Target, a cytoskeleton protein RodZ-like C-terminal domain-containing protein from Acidocella: MAASADSWVEVTDATGNILFSRVLHAGESWPVPDESGLTLTTGNAGGTEIVTDGKTSAPLGATGVVLHNYVLTPPAAAKSPTPQAATP

Starting design, a 73-residue minibinder: SSLAEDEEDLNFFKRKARRLLRKVIGEEVPEDEIEEAIKKVEKSGKYSKDDVQELKDLLMMIKIYEARIKAYS

Predicted starting complex, target first:
């Protein structure tokens, strides 16, 4: 997980434990653990990006928008194109 | 975002700040004393830098949302 602009972030595991909670400043990153069931809350979705396999995603949302309980995909599962949007 | 959504987000950050303050200093802090309590924690030098930084980060978010809500009036 990486910040392109100052972003308050909180990562919570499946049991509700807070693994990480702070402002990431622009250019900072936090390595997301290889676990399922992690969720992210960000106080600045437009400044928050997911880094997978060295590739940075588009911003998670608009600048200054709080995004609650965004599901973080484990690195192994990140090879799937779009887990929630896969319609056969 | 709407005024109601910004008020919910402000309350979210206040709850986080009060919960962390209770954990750090061991006492309940009223919502109107959150900023003063965080400044005292930082100034005291008694607490871990990580705890102090988390509290400062939450205060920043509280101030941002207070300003956004004020802009509606």
């Amino acid at each position: 997980m990486a910040a392109s602009a100052d972003s308050w972030v909180e990562v919570t595991d499946a049991t509700g434990n807070i693994l990480f909670s702070r402002v990431l400043h622009a250019g900072e990153s936090w390595p997301v653990p290889d676990e399922s069931g992690l969720t992210l809350t960000t106080g600045n979705a437009g400044g928050t990006e997911i880094v997978t396999d060295g590739k940075t995603s588009a911003p998670l949302g608009a600048t200054g928008v709080v995004l609650h309980n965004y599901v973080l995909t484990p690195p192994a599962a990140a090879k799937s194109p779009t887990p929630q949007a896969a319609t056969p | 975002s709407s005024l109601a959504e910004d008020e919910e987000d402000l309350n979210f950050f206040k709850r986080k700040a009060r919960r962390l303050l209770r954990k750090v200093i061991g006492e309940e802090v009223p919502e109107d004393e959150i900023e003063e309590a965080i400044k005292k924690v930082e100034k005291s030098g008694k607490y871990s830098k990580d705890d102090v930084q988390e509290l400062k980060d939450l205060l920043m978010m509280i101030k941002i949302y207070e300003a956004r809500i004020k802009a509606y009036s």

The site comprises target strand residues W8, E10, S21, R22, V23 and T41 and loop residues I18, G43, G64, V66 and H68. The binder meets it with helix 1 (D9, F12, F13, K16) and helix 3 (D57, L58, M60, M61, Y65, R68). All structures and binding outcomes here are computed, not measured. Each mutant is built on, and compared with, the best binder so far, called the incumbent.

The first mutant is F12→N + E54→Y. Binder F12 rests against target W8, T41 and H68, while E54 grazes target S21. Computed binding goes down sharply, and no reliable complex emerges. A small polar asparagine probably covers the target's rings poorly, although the tyrosine may share the blame.

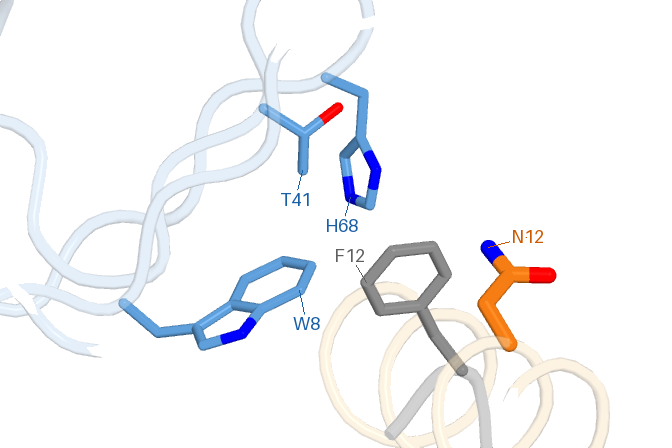
F12→N beside target W8, T41 and H68, with the old side chain gray, the new one orange and target residues blue. Only one of the repeated predictions is pictured each time, with dashes for its possible hydrogen bonds; some don't hold up in repeat predictions, and the text doesn't count them.

F12→T + E54→R alters the same two contacts. It comes out behind in the prediction, with an uncertain placement. Threonine also offers little nonpolar surface, and the arginine may be unwelcome near target R22.

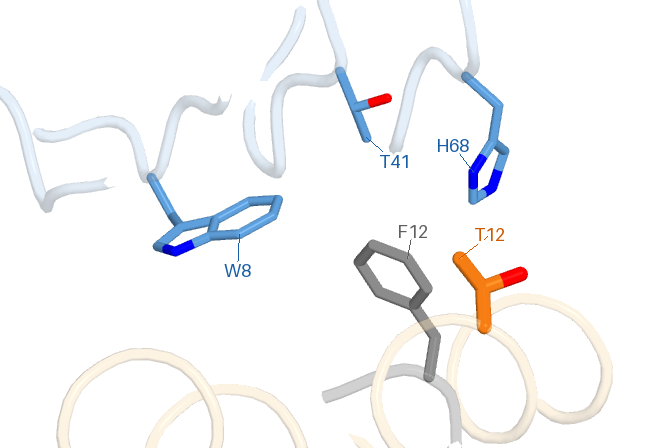
F12→T beside target W8, T41 and H68.

In F13→L + R68→L, the original phenylalanine lies against target W8 and V66, and the arginine hydrogen-bonds to the backbone of target G64. Predicted binding falls steeply, leaving no dependable pose. Leucine supplies neither a broad ring nor a side-chain hydrogen-bond donor, so either loss could matter.

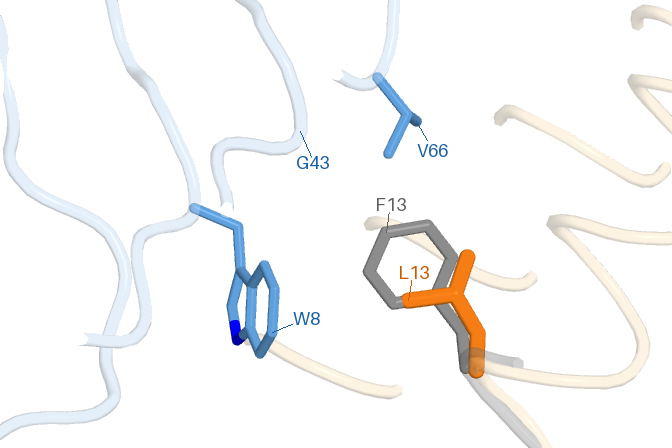
F13→L, overlaid on the incumbent's pose, with target W8, G43 and V66.

F12→M + E54→Q returns to the ring on target W8, T41 and H68 and the glutamate near target S21. Computed binding goes up, and this mutant becomes the incumbent. M12 retains only target H68, but Q54 settles against target S21, binder K16 now touches target W8, and binder Q53 reaches target R22. Methionine keeps position 12 nonpolar, and neutral glutamine may fit the strand better, but their contributions cannot be separated.

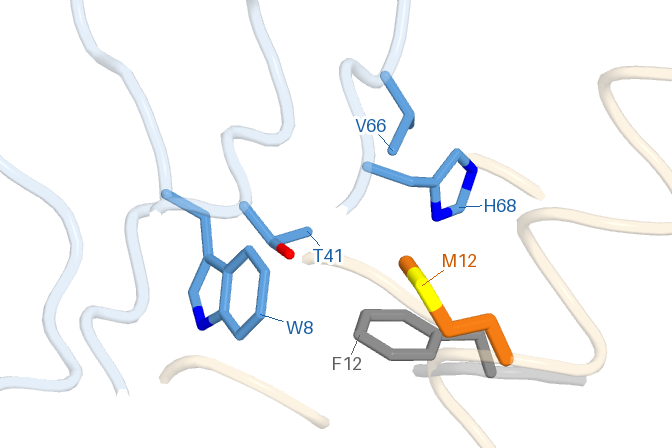
F12→M beside target W8, T41, V66 and H68.

K16→Q + Q53→L replaces a lysine that lies along target W8 and forms a salt bridge with target E10, together with the glutamine touching target R22. The mutant comes out far behind in the prediction and cannot be placed reliably. Loss of the charge pair is a plausible cause.

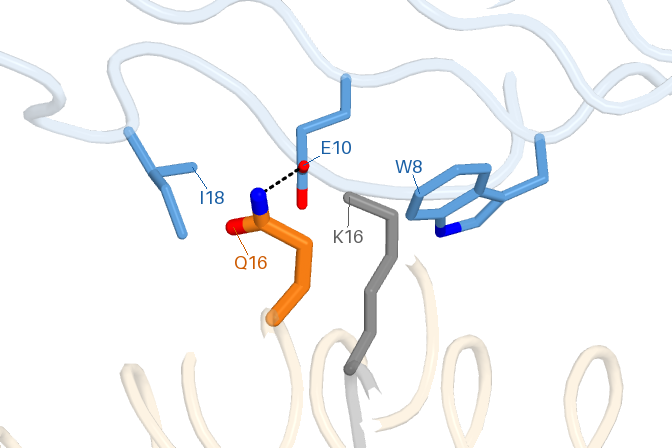
K16→Q beside target W8, E10 and I18.

In S1→F + D50→W + R68→L, the terminal serine has no steady partner, the aspartate forms a salt bridge with target R22, and the arginine only brushes target G64. Computed binding drops heavily, with no clear docking position. Trading two charged residues for hydrophobic ones may suit these polar parts of the site poorly.

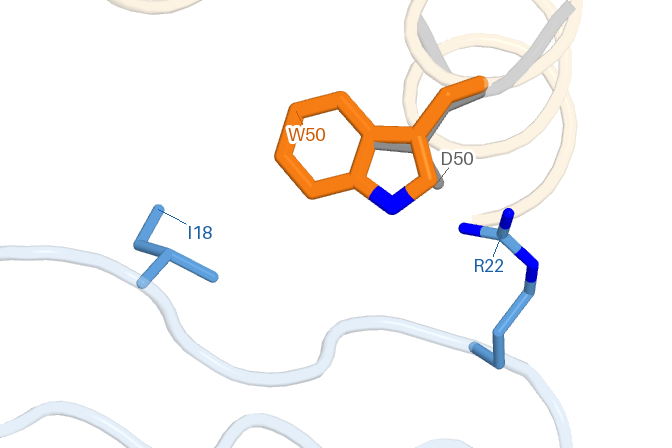
D50→W, overlaid on the incumbent's pose, with target I18 and R22.

M12→Y + K16→L + L58→I changes the residues that meet target H68, target W8 and E10, and target W8, respectively. Predicted binding is much weaker, and the arrangement is unresolved. The salt bridge is again impossible, while tyrosine's hydroxyl and isoleucine's branching near the backbone could also disturb the fit.

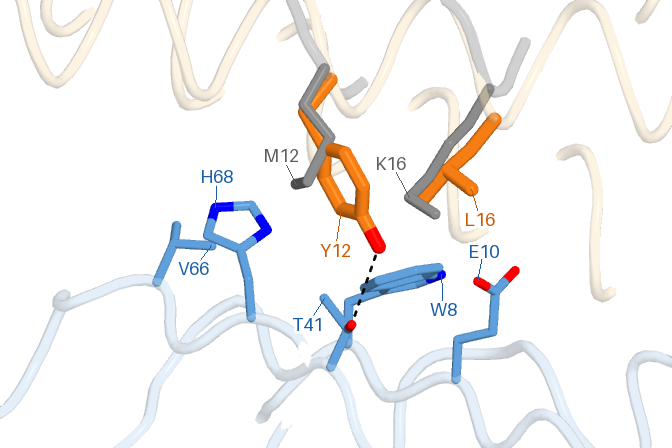
M12→Y + K16→L beside target W8, E10, T41, V66 and H68.

M12→Q + L58→F + R68→A removes the methionine on target H68, the leucine on target W8 and the arginine skimming target G64. The prediction puts it far behind, without a trustworthy complex. Glutamine makes position 12 polar, and phenylalanine may crowd the target's tryptophan.

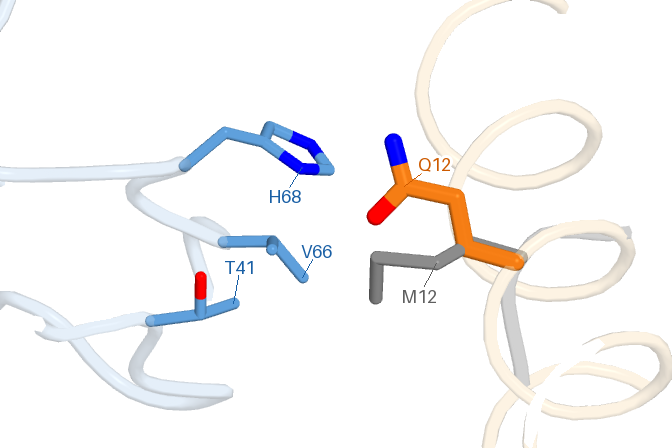
M12→Q, overlaid on the incumbent's pose, with target T41, V66 and H68.

K16→N + D57→Y pairs a change to the lysine on target W8 and E10 with one to the aspartate that touches target V23 and hydrogen-bonds to its backbone. Computed binding goes far down, and the pose is uncertain. Asparagine is short and uncharged, and tyrosine is probably too long to reproduce the backbone bond.

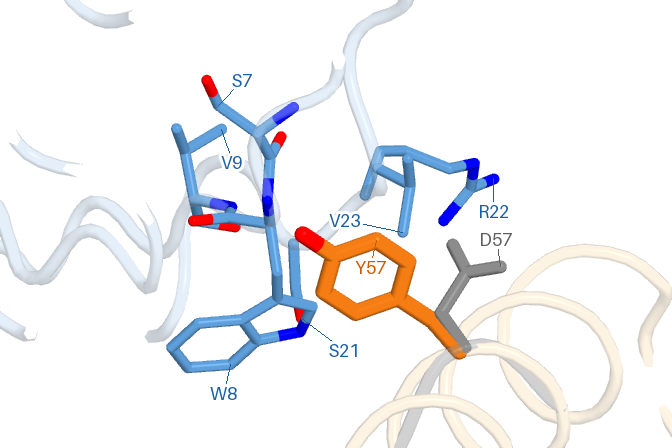
D57→Y, overlaid on the incumbent's pose, with target S7, W8, V9, S21, R22 and V23.

K16→R + Q54→Y alters the same lysine and the glutamine resting on target S21. This mutant trails by a wide margin in the prediction and finds no convincing position. Arginine preserves the charge, so its larger head group, the bulky tyrosine, or both may fit badly.

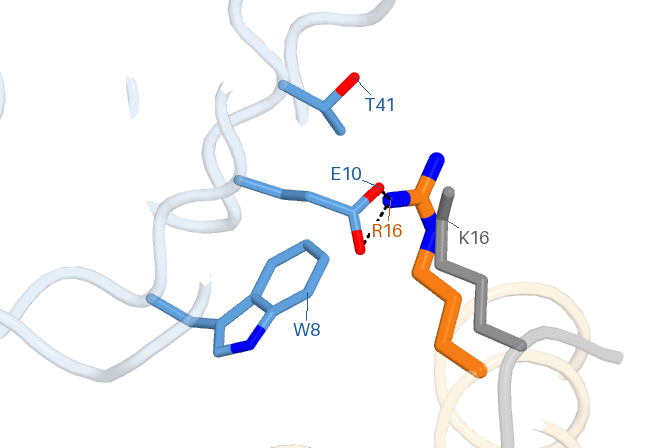
K16→R beside target W8, E10 and T41.

M12→F + S73→Q restores the original ring in place of the methionine on target H68 and changes a terminal serine with no steady contact. Computed binding goes down. F12 regains target W8 and T41 alongside H68, while Q73 finds no lasting partner. The contacts do not explain the decline.

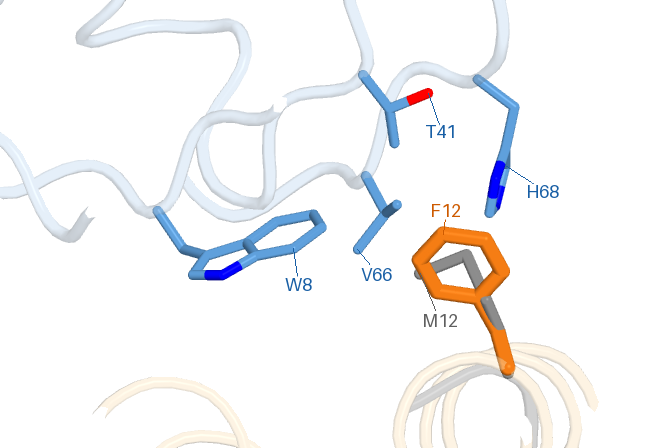
M12→F beside target W8, T41, V66 and H68.

M12→F + Y65→M makes the same restoration and replaces a tyrosine that hydrogen-bonds to the backbone of target G64. It comes out ahead in the prediction and becomes the incumbent, retaining Q54. F12 again spans target W8, T41 and H68. M65 makes no steady contact, but binder M61 now meets target G43 and binder R68 lies against target G64. Because the preceding mutant also carries F12, the difference points to position 65 or to that mutant's Q73. Removing the tyrosine may let helix 3 sit closer to the target's glycines.

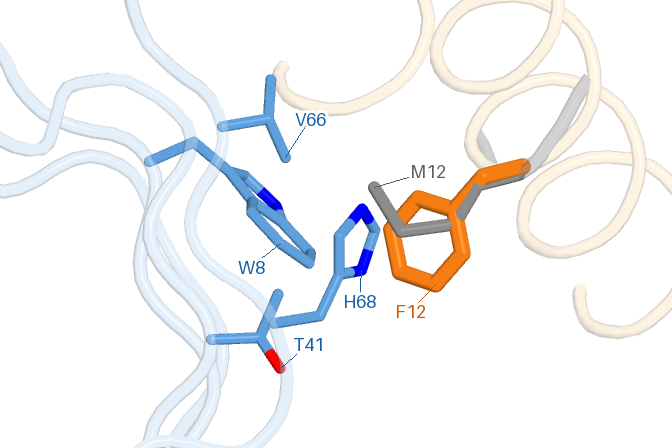
M12→F, in the mutant with Y65→M, beside target W8, T41, V66 and H68.

F13→M + M60→I exchanges the ring on target W8 and V66 and a methionine in marginal contact with target V23. Predicted binding declines steeply, and no reliable pose remains. As with leucine earlier, a nonaromatic residue at position 13 may fill the space poorly, though neither substitution is tested alone.

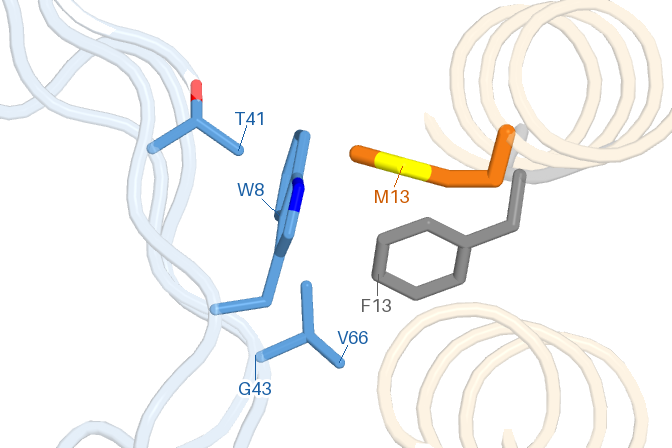
F13→M beside target W8, T41, G43 and V66.

D50→N + I62→V + I69→V changes three helix 3 residues, none of which steadily touches the target in this incumbent. Computed binding goes up, and all three are carried forward. The new residues make no steady contacts either, so any effect is presumably indirect, perhaps through charge or helix packing.

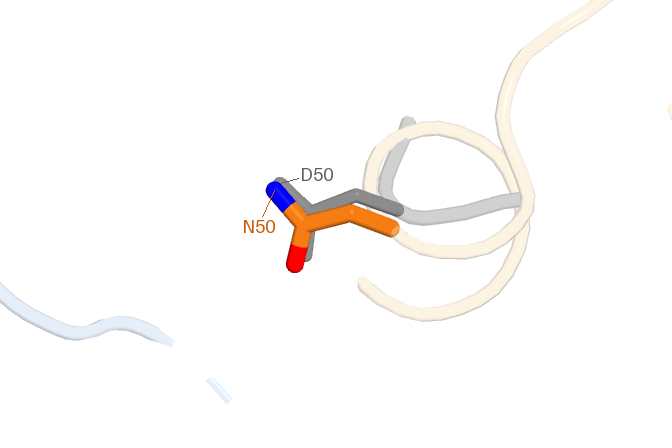
D50→N, with no target residue close enough to be drawn.

L58→M + M65→Y replaces the leucine on target W8 and the methionine just brushing target V66. The mutant comes out far behind in the prediction. M58 still touches target W8, Y65 recovers target V66 and the hydrogen bond to target G64, and binder M60 meets target V23. However, binder K16 loses its packing against target E10, and binder Q54 leaves target S21. The binder may shift toward the loop at the expense of the strands.

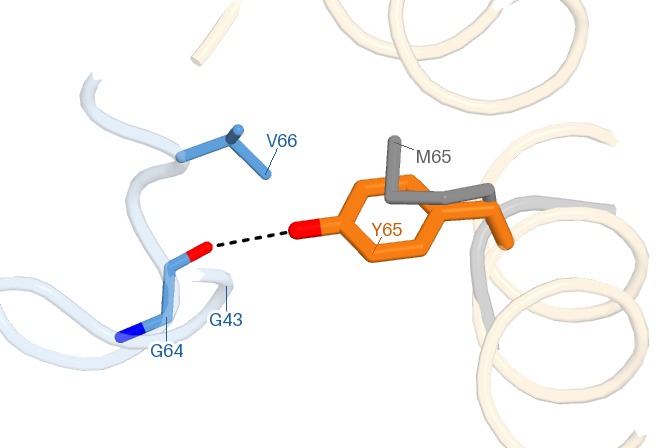
M65→Y beside target G43, G64 and V66.

In D9→E + K16→R + M61→E, the aspartate touches target V66 and hydrogen-bonds to target H68, the lysine pairs with target E10, and the methionine covers target W8 and G43. Computed binding plunges, and the complex is poorly defined. Placing a charge against the tryptophan is probably costly, and the other substitutions may disturb polar contacts.

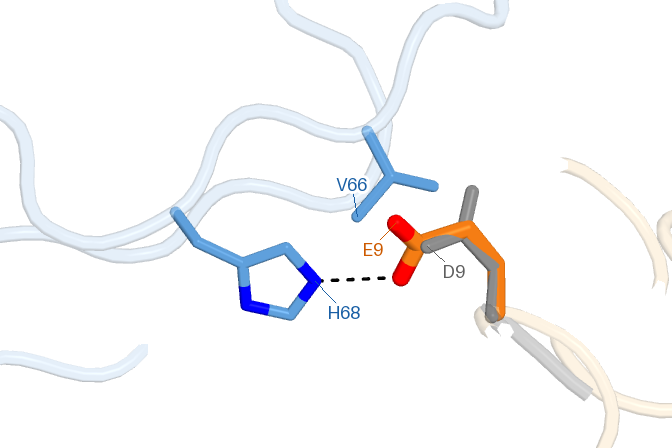
D9→E beside target V66 and H68.

D57→W + L58→E + R68→Y changes the aspartate that touches target R22 and bonds to the V23 backbone, the leucine on target W8, and the arginine bonded to the target G64 backbone. It finishes far behind in the prediction, with no credible placement. The large rings probably disrupt both backbone hydrogen bonds, while glutamate brings charge to a nonpolar patch.

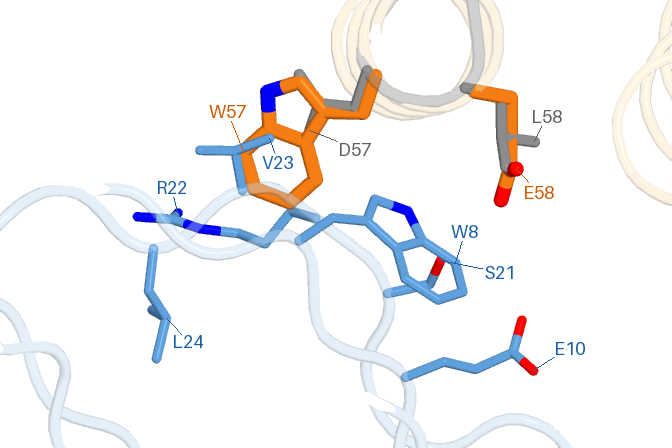
D57→W + L58→E, overlaid on the incumbent's pose, with target W8, E10, S21, R22, V23 and L24.

The best design overall carries D50→N + E54→Q + I62→V + Y65→M + I69→V, with position 12 back at phenylalanine. It comes out far ahead of the start in the prediction, and its interface is modelled with confidence.

Final sequence: SSLAEDEEDLNFFKRKARRLLRKVIGEEVPEDEIEEAIKKVEKSGKYSKNDVQQLKDLLMMVKIMEARVKAYS

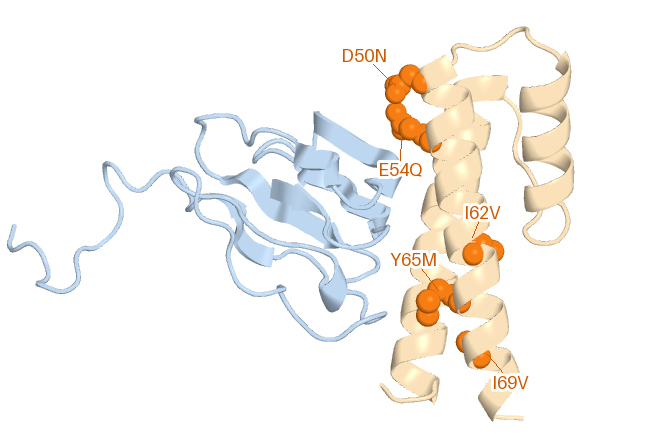
The final complex, with the target pale blue, the binder pale orange and side chains that differ from the start as orange spheres.

The predictions favor a nonpolar cluster around target W8, supplied by binder F12, F13, L58 and M61, which also covers target T41, G43, V66 and H68. Position 12 accepts phenylalanine or methionine, whereas the leading designs all keep phenylalanine at 13 and leucine at 58. Around this cluster, the favored polar contacts are binder K16 with target E10, binder D9 with target H68, binder Q54 with target S21, and binder D57 and R68 with the backbones of target V23 and G64. With F12 present, methionine appears preferable to tyrosine at binder position 65, despite making less contact.

The predictions disfavor mutants with polar residues at binder position 12, glutamate at 58 or 61, large aromatics at 50, 54 or 57, or any tested replacement of K16 or R68, including arginine at 16. Because every mutant combines substitutions, these preferences are inferences from recurring patterns or single combinations rather than isolated effects.